# Substitutions in a minibinder against a BFN domain-containing protein

The target is a BFN domain-containing protein from unclassified Candidatus Micrarchaeota.

Target sequence: MKLSTEGKPFRIGLDLASTNVPSLVGELRSKKFTGYLALCVKGRSGVEEAQALFDAGKIVACTYEYYKYEVLIEGEPAFKRLINACAAGYGVVDTYSLDEDALHLALVGNERAVFLAGDKPVQPPKVFSAALEEEAKALMEAQREDLLKKYKLANLKQVQK

Starting binder: MKNKKVVQRVNKQLKEEVEDNEGIQDPFVRSIVSQVKDILAKGDFDPEALKEIIDKIEDRLDTEDDPKISAVLLHIARYLKMLLRAAKAEEQ

Backbone model:
Amino acid sequence: MKLSTEGKPFRIGLDLASTNVPSLVGELRSKKFTGYLALCVKGRSGVEEAQALFDAGKIVACTYEYYKYEVLIEGEPAFKRLINACAAGYGVVDTYSLDEDALHLALVGNERAVFLAGDKPVQPPKVFSAALEEEAKALMEAQREDLLKKYKLANLKQVQK
Amino acid sequence: MKNKKVVQRVNKQLKEEVEDNEGIQDPFVRSIVSQVKDILAKGDFDPEALKEIIDKIEDRLDTEDDPKISAVLLHIARYLKMLLRAAKAEEQ
Repeated sequence: MKLSTEGKPFRIGLDLASTNVPSLVGELRSKKFTGYLALCVKGRSGVEEAQALFDAGKIVACTYEYYKYEVLIEGEPAFKRLINACAAGYGVVDTYSLDEDALHLALVGNERAVFLAGDKPVQPPKVFSAALEEEAKALMEAQREDLLKKYKLANLKQVQK
Repeated sequence: MKNKKVVQRVNKQLKEEVEDNEGIQDPFVRSIVSQVKDILAKGDFDPEALKEIIDKIEDRLDTEDDPKISAVLLHIARYLKMLLRAAKAEEQ
């Protein structure tokens, strides 16, 4: 997620194995927290990072990144991945507060990450699933193919000159 | 570097991570911390160098069973990714 400032540490270094993320999200809601949560997990193939943006306790944007593939998922599909990541065996949760100006800039800078979460509970599965990683691999392959297509077009234009 | 605020925040967080975990004797963690300190001191954030360290962390995490070591490595990987994002944005 593109942020104008990292914000102020609120609760940092929470071990996922000993943290009930649904309870933490509920606490952030009751406190009308404004800021973001970052969840980093060991996925099947590498590090996966979820970020969720809170506006007065409501989740309003989410991103999910697969570090190995350099793939960024945004919006409701990212939130779905955050929920799955809460079931990972190894992870760290960090939360940072943001003031209203920083929140506004984050919303403007991450329009594709914005979605209507509603009041849906964060309810992790019993077991972390790698099925969503397969979808991210397919997205990476599509991005790679699109890039190769652009290079072929650029080479054709160069030859015509 | 255009992203001074991000670099300052990441430097502070990495410094705190190192200080909080000075008792960790794992040679890999100590090597990673040393490499990150050198990058921060030089101020030369080569995206390929940052990505190489992240890749090493991912490879180690594949076989790491200690939750404290895993948590430290996950934090360092996140902070390096923040630097990598800032370095890529500056290239554009």

Every structure and outcome here is a computed prediction, untested by experiment.

## Design 1: R9K and R78I

What happens when the binder takes R9K in helix 1 and R78I in helix 4?

Prediction: A large loss of binding. In the starting binder, R9 touches target E6, while R78 lies across target A38 and C40, forms a salt bridge with E49 and hydrogen-bonds to Y96. Isoleucine cannot make those polar bonds, but the variant has no reliable placement, and neither substitution can be blamed alone.

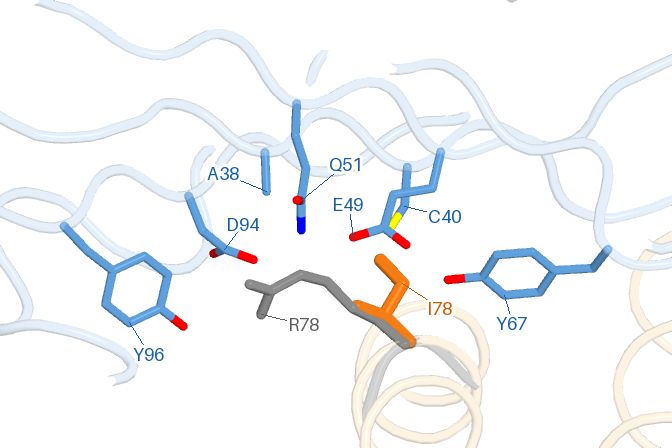
R78I, overlaid on the earlier pose near target A38, C40, E49 and Y96, with the old side chain gray, the new one orange and target residues blue. Each close-up shows one of several predicted models, with close polar atoms joined by dashes; some don't hold up in repeat predictions, and the text doesn't count them.

## Design 2: L74M and A77E

How does the binder fare with L74M and A77E, both in helix 4?

Prediction: It is predicted to bind far more weakly. L74 sits against target C40, V41, V47, G91 and V92, a largely nonpolar patch. Methionine keeps most of this, trading V92 for K42 and Y90. Glutamate presses on target V47 and Y67, which A77 only grazes, and binder R78 loses target A38. Crowding or a poorly solvated charge could be responsible.

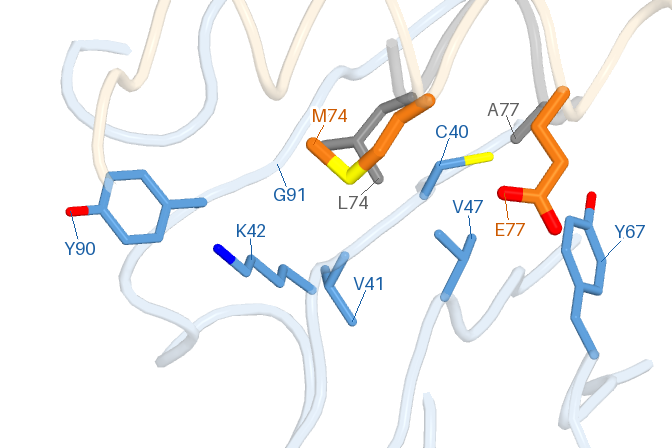
L74M and A77E beside target C40, V41, V47 and Y67.

## Design 3: V6N and D62Q

What follows from V6N, in the binder's opening loop, together with D62Q in helix 3?

Prediction: The pair is predicted to improve binding. V6 has no lasting target contact, whereas asparagine touches target T5 and hydrogen-bonds to the E6 backbone. D62 merely brushes target K42 and R44, while the longer glutamine hydrogen-bonds to the S45 backbone. Amides suit such exposed loop backbone, though either substitution might carry the gain. Binder K88 loses its salt bridge to target E70. Both substitutions carry forward in the running best.

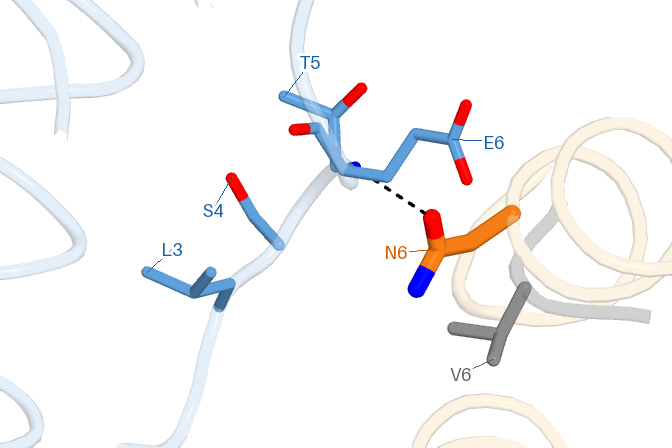
V6N beside target S4, T5 and E6.

## Design 4: N6H and L74E

Can the running best accommodate N6H in the opening loop and L74E in helix 4?

Prediction: Binding suffers a large predicted loss. No dependable complex emerges. Histidine replaces the amide that bonds to target E6, and glutamate brings a charge to the patch around target V41 and V47. Burying that charge would plausibly be costly, but the effects are not separated.

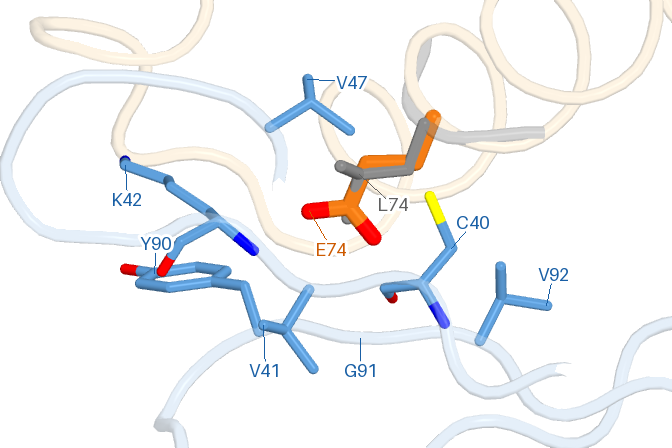
L74E, overlaid on the earlier pose among target C40, V41, V47 and V92.

## Design 5: L74A

What does L74A do by itself?

Prediction: It is predicted to impair binding greatly. In the running best, leucine contacts target C40, V41, K42, V47, Y90 and G91; alanine only skims C40 and V47. Since nothing else is substituted, leucine's nonpolar bulk appears to be an anchor.

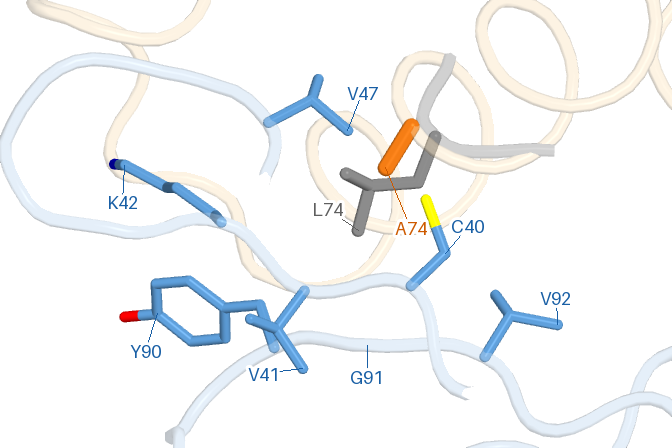
L74A facing target C40, V41, V47 and G91.

## Design 6: L61F and L74T

How do L61F in helix 3 and L74T in helix 4 compare with the leucines?

Prediction: This design is predicted to bind more weakly. Phenylalanine spreads from target K42 onto G46 and V47, but loses L61's backbone hydrogen bond to K42. Threonine retains only target C40 and V41, and binder H75 loses its bond to target D94. The smaller, more polar threonine probably fills the patch poorly, although L61F may also contribute.

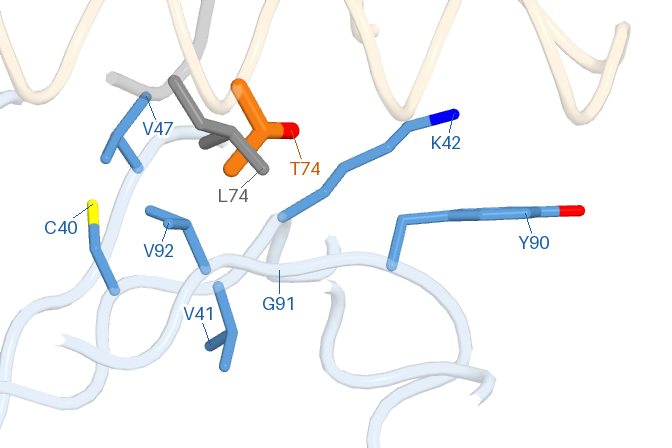
L74T near target C40, V41 and V47.

## Design 7: D65T

Does D65T, in the loop before helix 4, make a difference?

Prediction: Predicted binding is essentially unchanged. Both residues hydrogen-bond to target Y90 through their backbone, which may explain why the side chain matters little. The running best keeps D65.

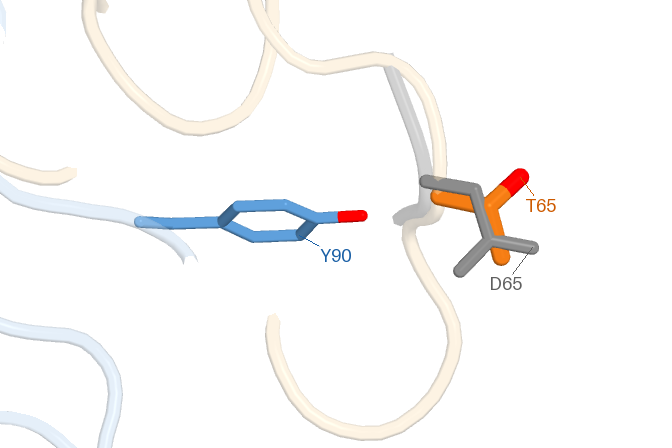
D65T beside target Y90.

## Design 8: E58D and P67A

What comes of E58D in helix 3 with P67A in helix 4?

Prediction: The design is expected to bind about as well as the running best. The shorter aspartate keeps target G46 and the hydrogen bond to the V47 backbone, but gives up Y67 and K68. Alanine rests on target Y90 just as proline does. The extra reach of E58 seems dispensable in this pairing, which is not carried forward.

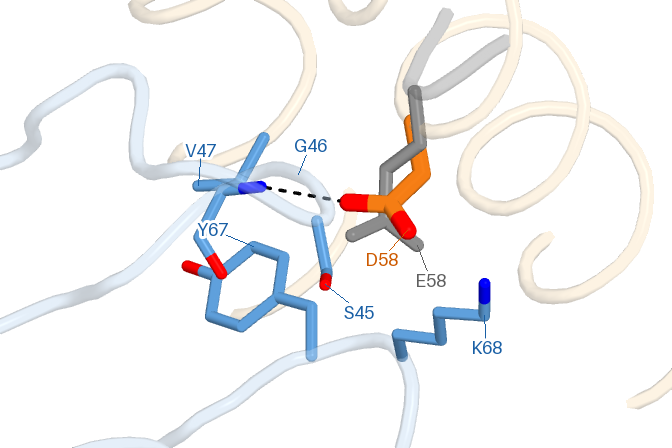
E58D near target G46, V47, Y67 and K68.

## Design 9: K2H and Q62N

Where do K2H in the opening loop and Q62N in helix 3 leave the binder?

Prediction: There is no appreciable predicted change. K2 scarcely reaches target S4, and histidine finds no steady partner. Asparagine loses Q62's hydrogen bond to target S45 and only brushes that loop, suggesting the bond is not essential. The running best keeps K2 and Q62.

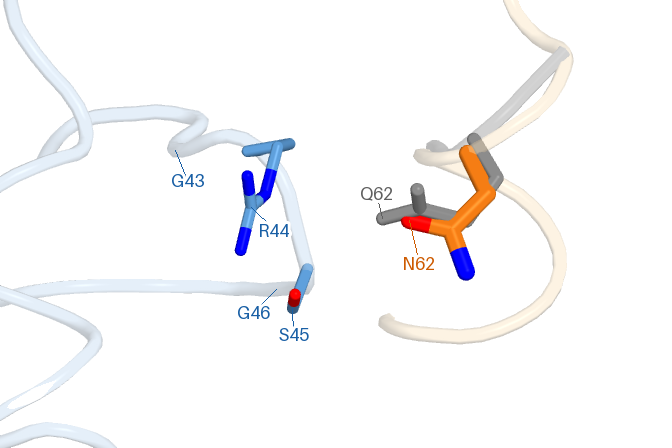
Q62N beside target R44, S45 and G46.

## Design 10: E64K and L74Y

What if E64K, in the loop before helix 4, accompanies L74Y?

Prediction: The pair is predicted to impair binding severely. The binder cannot be placed with confidence. E64 bonds through its backbone to target K42, whose positive charge might repel a lysine. Tyrosine may be too bulky for leucine's site against target V41 and V47. Either could be the cause.

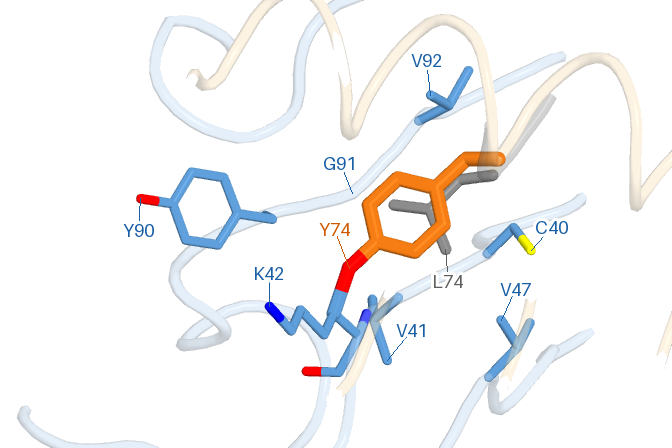
L74Y among target C40, V41, V47 and V92.

## Design 11: D65T and K81A

How does the loop substitution D65T fare alongside K81A in helix 4?

Prediction: The result is a large predicted loss. T65 preserves the backbone bond to target Y90. A81 still touches target Y67, but cannot form lysine's salt bridge with target E65. Because D65T alone is neutral, the missing bridge is the likely cause.

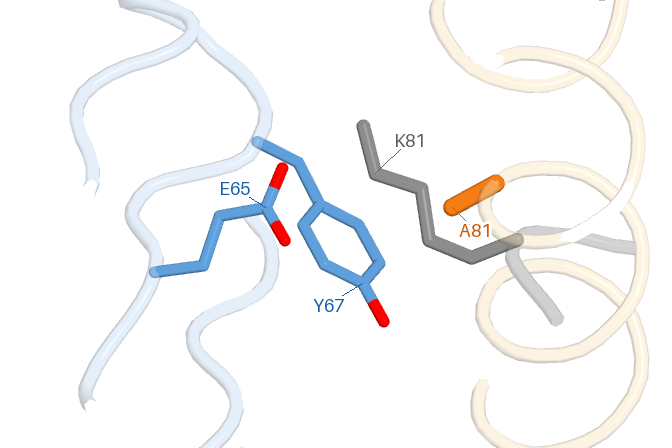
K81A beside target E65 and Y67.

## Design 12: A77V

What is the effect of A77V alone, in helix 4?

Prediction: The binder is predicted to bind more weakly. Valine presses against target V47 and Y67, where alanine just grazes Y67, and binder E58 loses target G46 and K68. The added bulk may wedge the surfaces apart; branched valine also suits a helix less well than alanine.

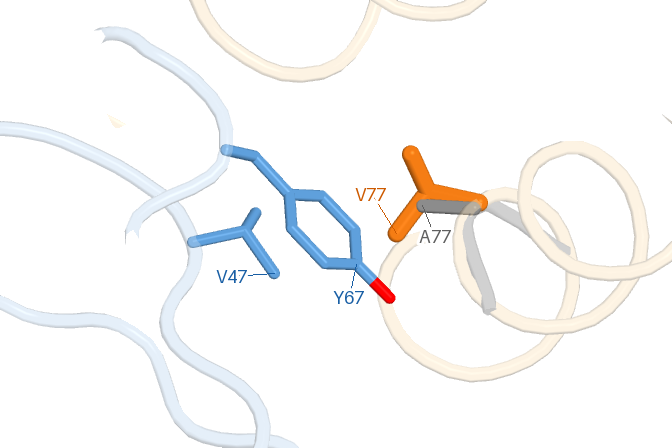
A77V facing target V47 and Y67.

## Design 13: R9H and A77F

What do the rings of R9H in helix 1 and A77F in helix 4 bring?

Prediction: They bring a large predicted loss. Position 9 leaves target T5 and E6 for P9 and Y96, hydrogen-bonding to the latter. Phenylalanine reaches target C40, V47 and Y67, well beyond alanine. Meanwhile, binder Q13 loses its bond to target Y96, and binder K51 its salt bridge to target E70. This fits crowding at position 77, though R9H may share responsibility.

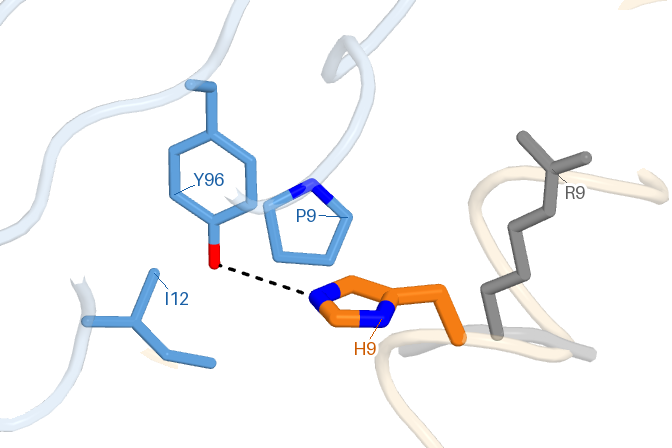
R9H near target P9, I12 and Y96, with the old binder overlaid on the new pose.

## Design 14: P67L and L74K

How does helix 4 respond to P67L and L74K?

Prediction: The design is predicted to bind much more weakly. No trustworthy arrangement is found. P67 normally rests on target Y90, while lysine would put a charge into leucine's largely nonpolar site, close to the positive target K42. That mismatch is plausible, but P67L is not tested alone.

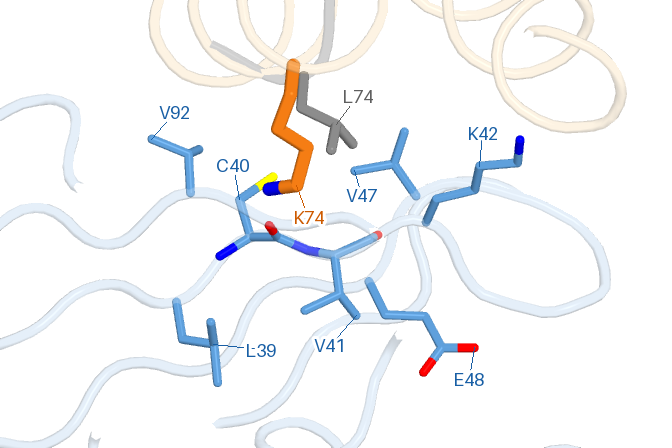
L74K, overlaid on the earlier pose near target C40, V41, K42 and V47.

## Design 15: R78F

What happens with R78F alone, in helix 4?

Prediction: The binder is predicted to bind more tightly. Arginine's salt bridges with target E49 and D94 disappear, as does its hydrogen bond to Y96, while phenylalanine lies against A38, C40 and E49. A flat nonpolar ring may cover the small A38 and C40 side chains well, without the cost of stripping water from a charge. Binder N6 loses its bond to target E6, and binder M82 gains contact with target S4. R78F joins the running best.

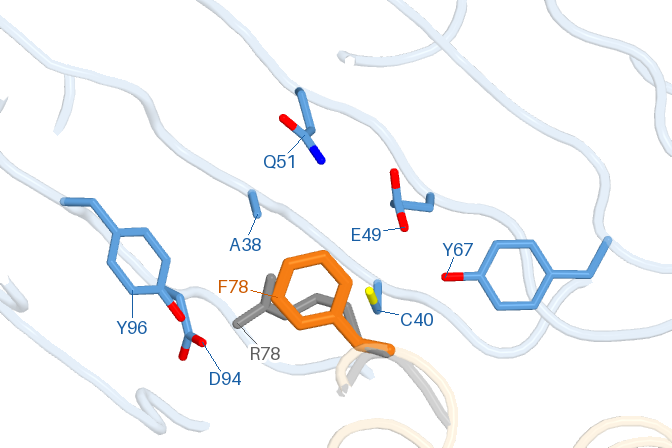
R78F among target A38, C40, E49, D94 and Y96.

## Design 16: I54K and K81P

What results from I54K in helix 3 and K81P in helix 4?

Prediction: A large loss is predicted. The complex has no reliable geometry. I54 makes only glancing contact with target Y67, whereas K81 lies against it and pairs with target E65. Proline removes that charge and probably distorts the helix, though I54K could also do harm.

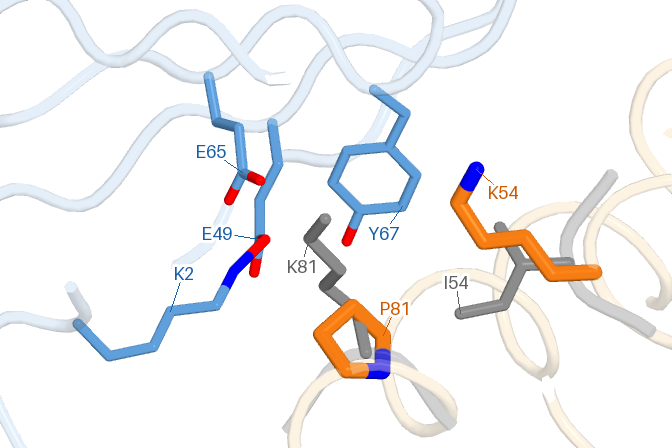
K81P and I54K near target E49, E65 and Y67.

## Design 17: L61S and F78Y

How does the running best take L61S in helix 3 and F78Y in helix 4?

Prediction: These substitutions are predicted to impair binding greatly. The binder's position becomes uncertain. Serine removes the nonpolar side chain that meets target K42, and tyrosine adds a hydroxyl to the ring against target A38, C40 and E49. The available contacts cannot tell which matters more.

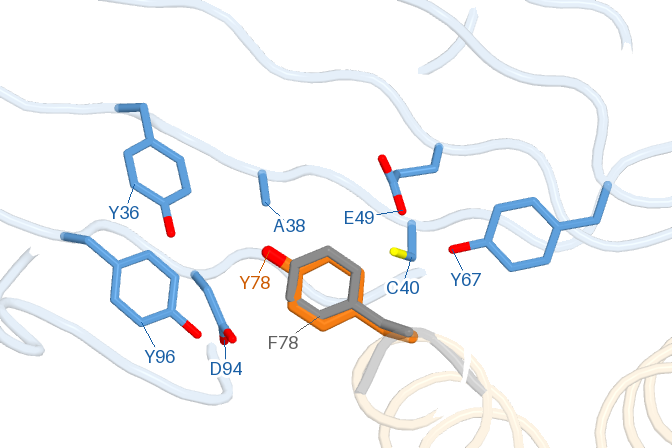
F78Y, overlaid on the earlier pose near target A38, C40 and E49.

## What the target wants from a binder

Design 15 is the best overall. It carries V6N, D62Q and R78F, and is predicted to bind more tightly than the starting binder.

Final binder: MKNKKNVQRVNKQLKEEVEDNEGIQDPFVRSIVSQVKDILAKGDFDPEALKEIIDKIEDRLQTEDDPKISAVLLHIAFYLKMLLRAAKAEEQ

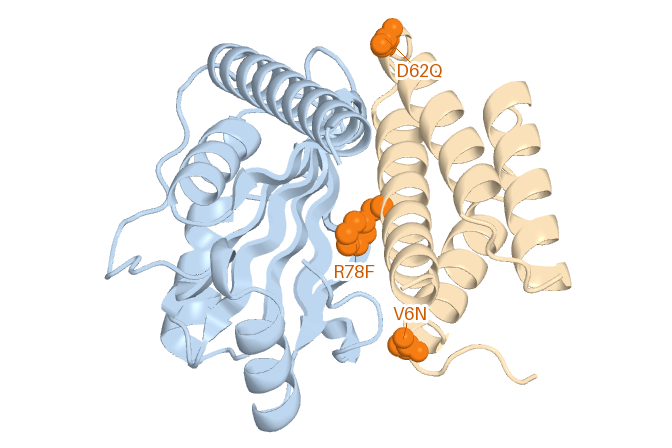
The final complex, with the target pale blue, the binder pale orange and side chains that differ from the start shown as orange spheres.

The predictions favor an interface centered on the binder's helix 4, laid across the target's strands. They favor leucine at position 74 against target V41 and V47, phenylalanine at 78 over target A38 and C40, a small alanine at 77, and a positive lysine at 81 paired with target E65.

Around this center, the modelled complex has binder H75 bonding to target D94, R85 to target E49 and E65, K51 to target E70, and Q13 to target Y96; none of these is varied directly. The amides N6 and Q62 are favored as a pair, while positions 2, 58, 62, 65 and 67 tolerate some change.

The predictions argue against shrinking L74, enlarging A77 or removing the charge of K81. Charged or aromatic residues at 74, proline at 81, tyrosine at 78 and replacements of R9 or L61 also fare poorly, although each is seen only alongside another substitution.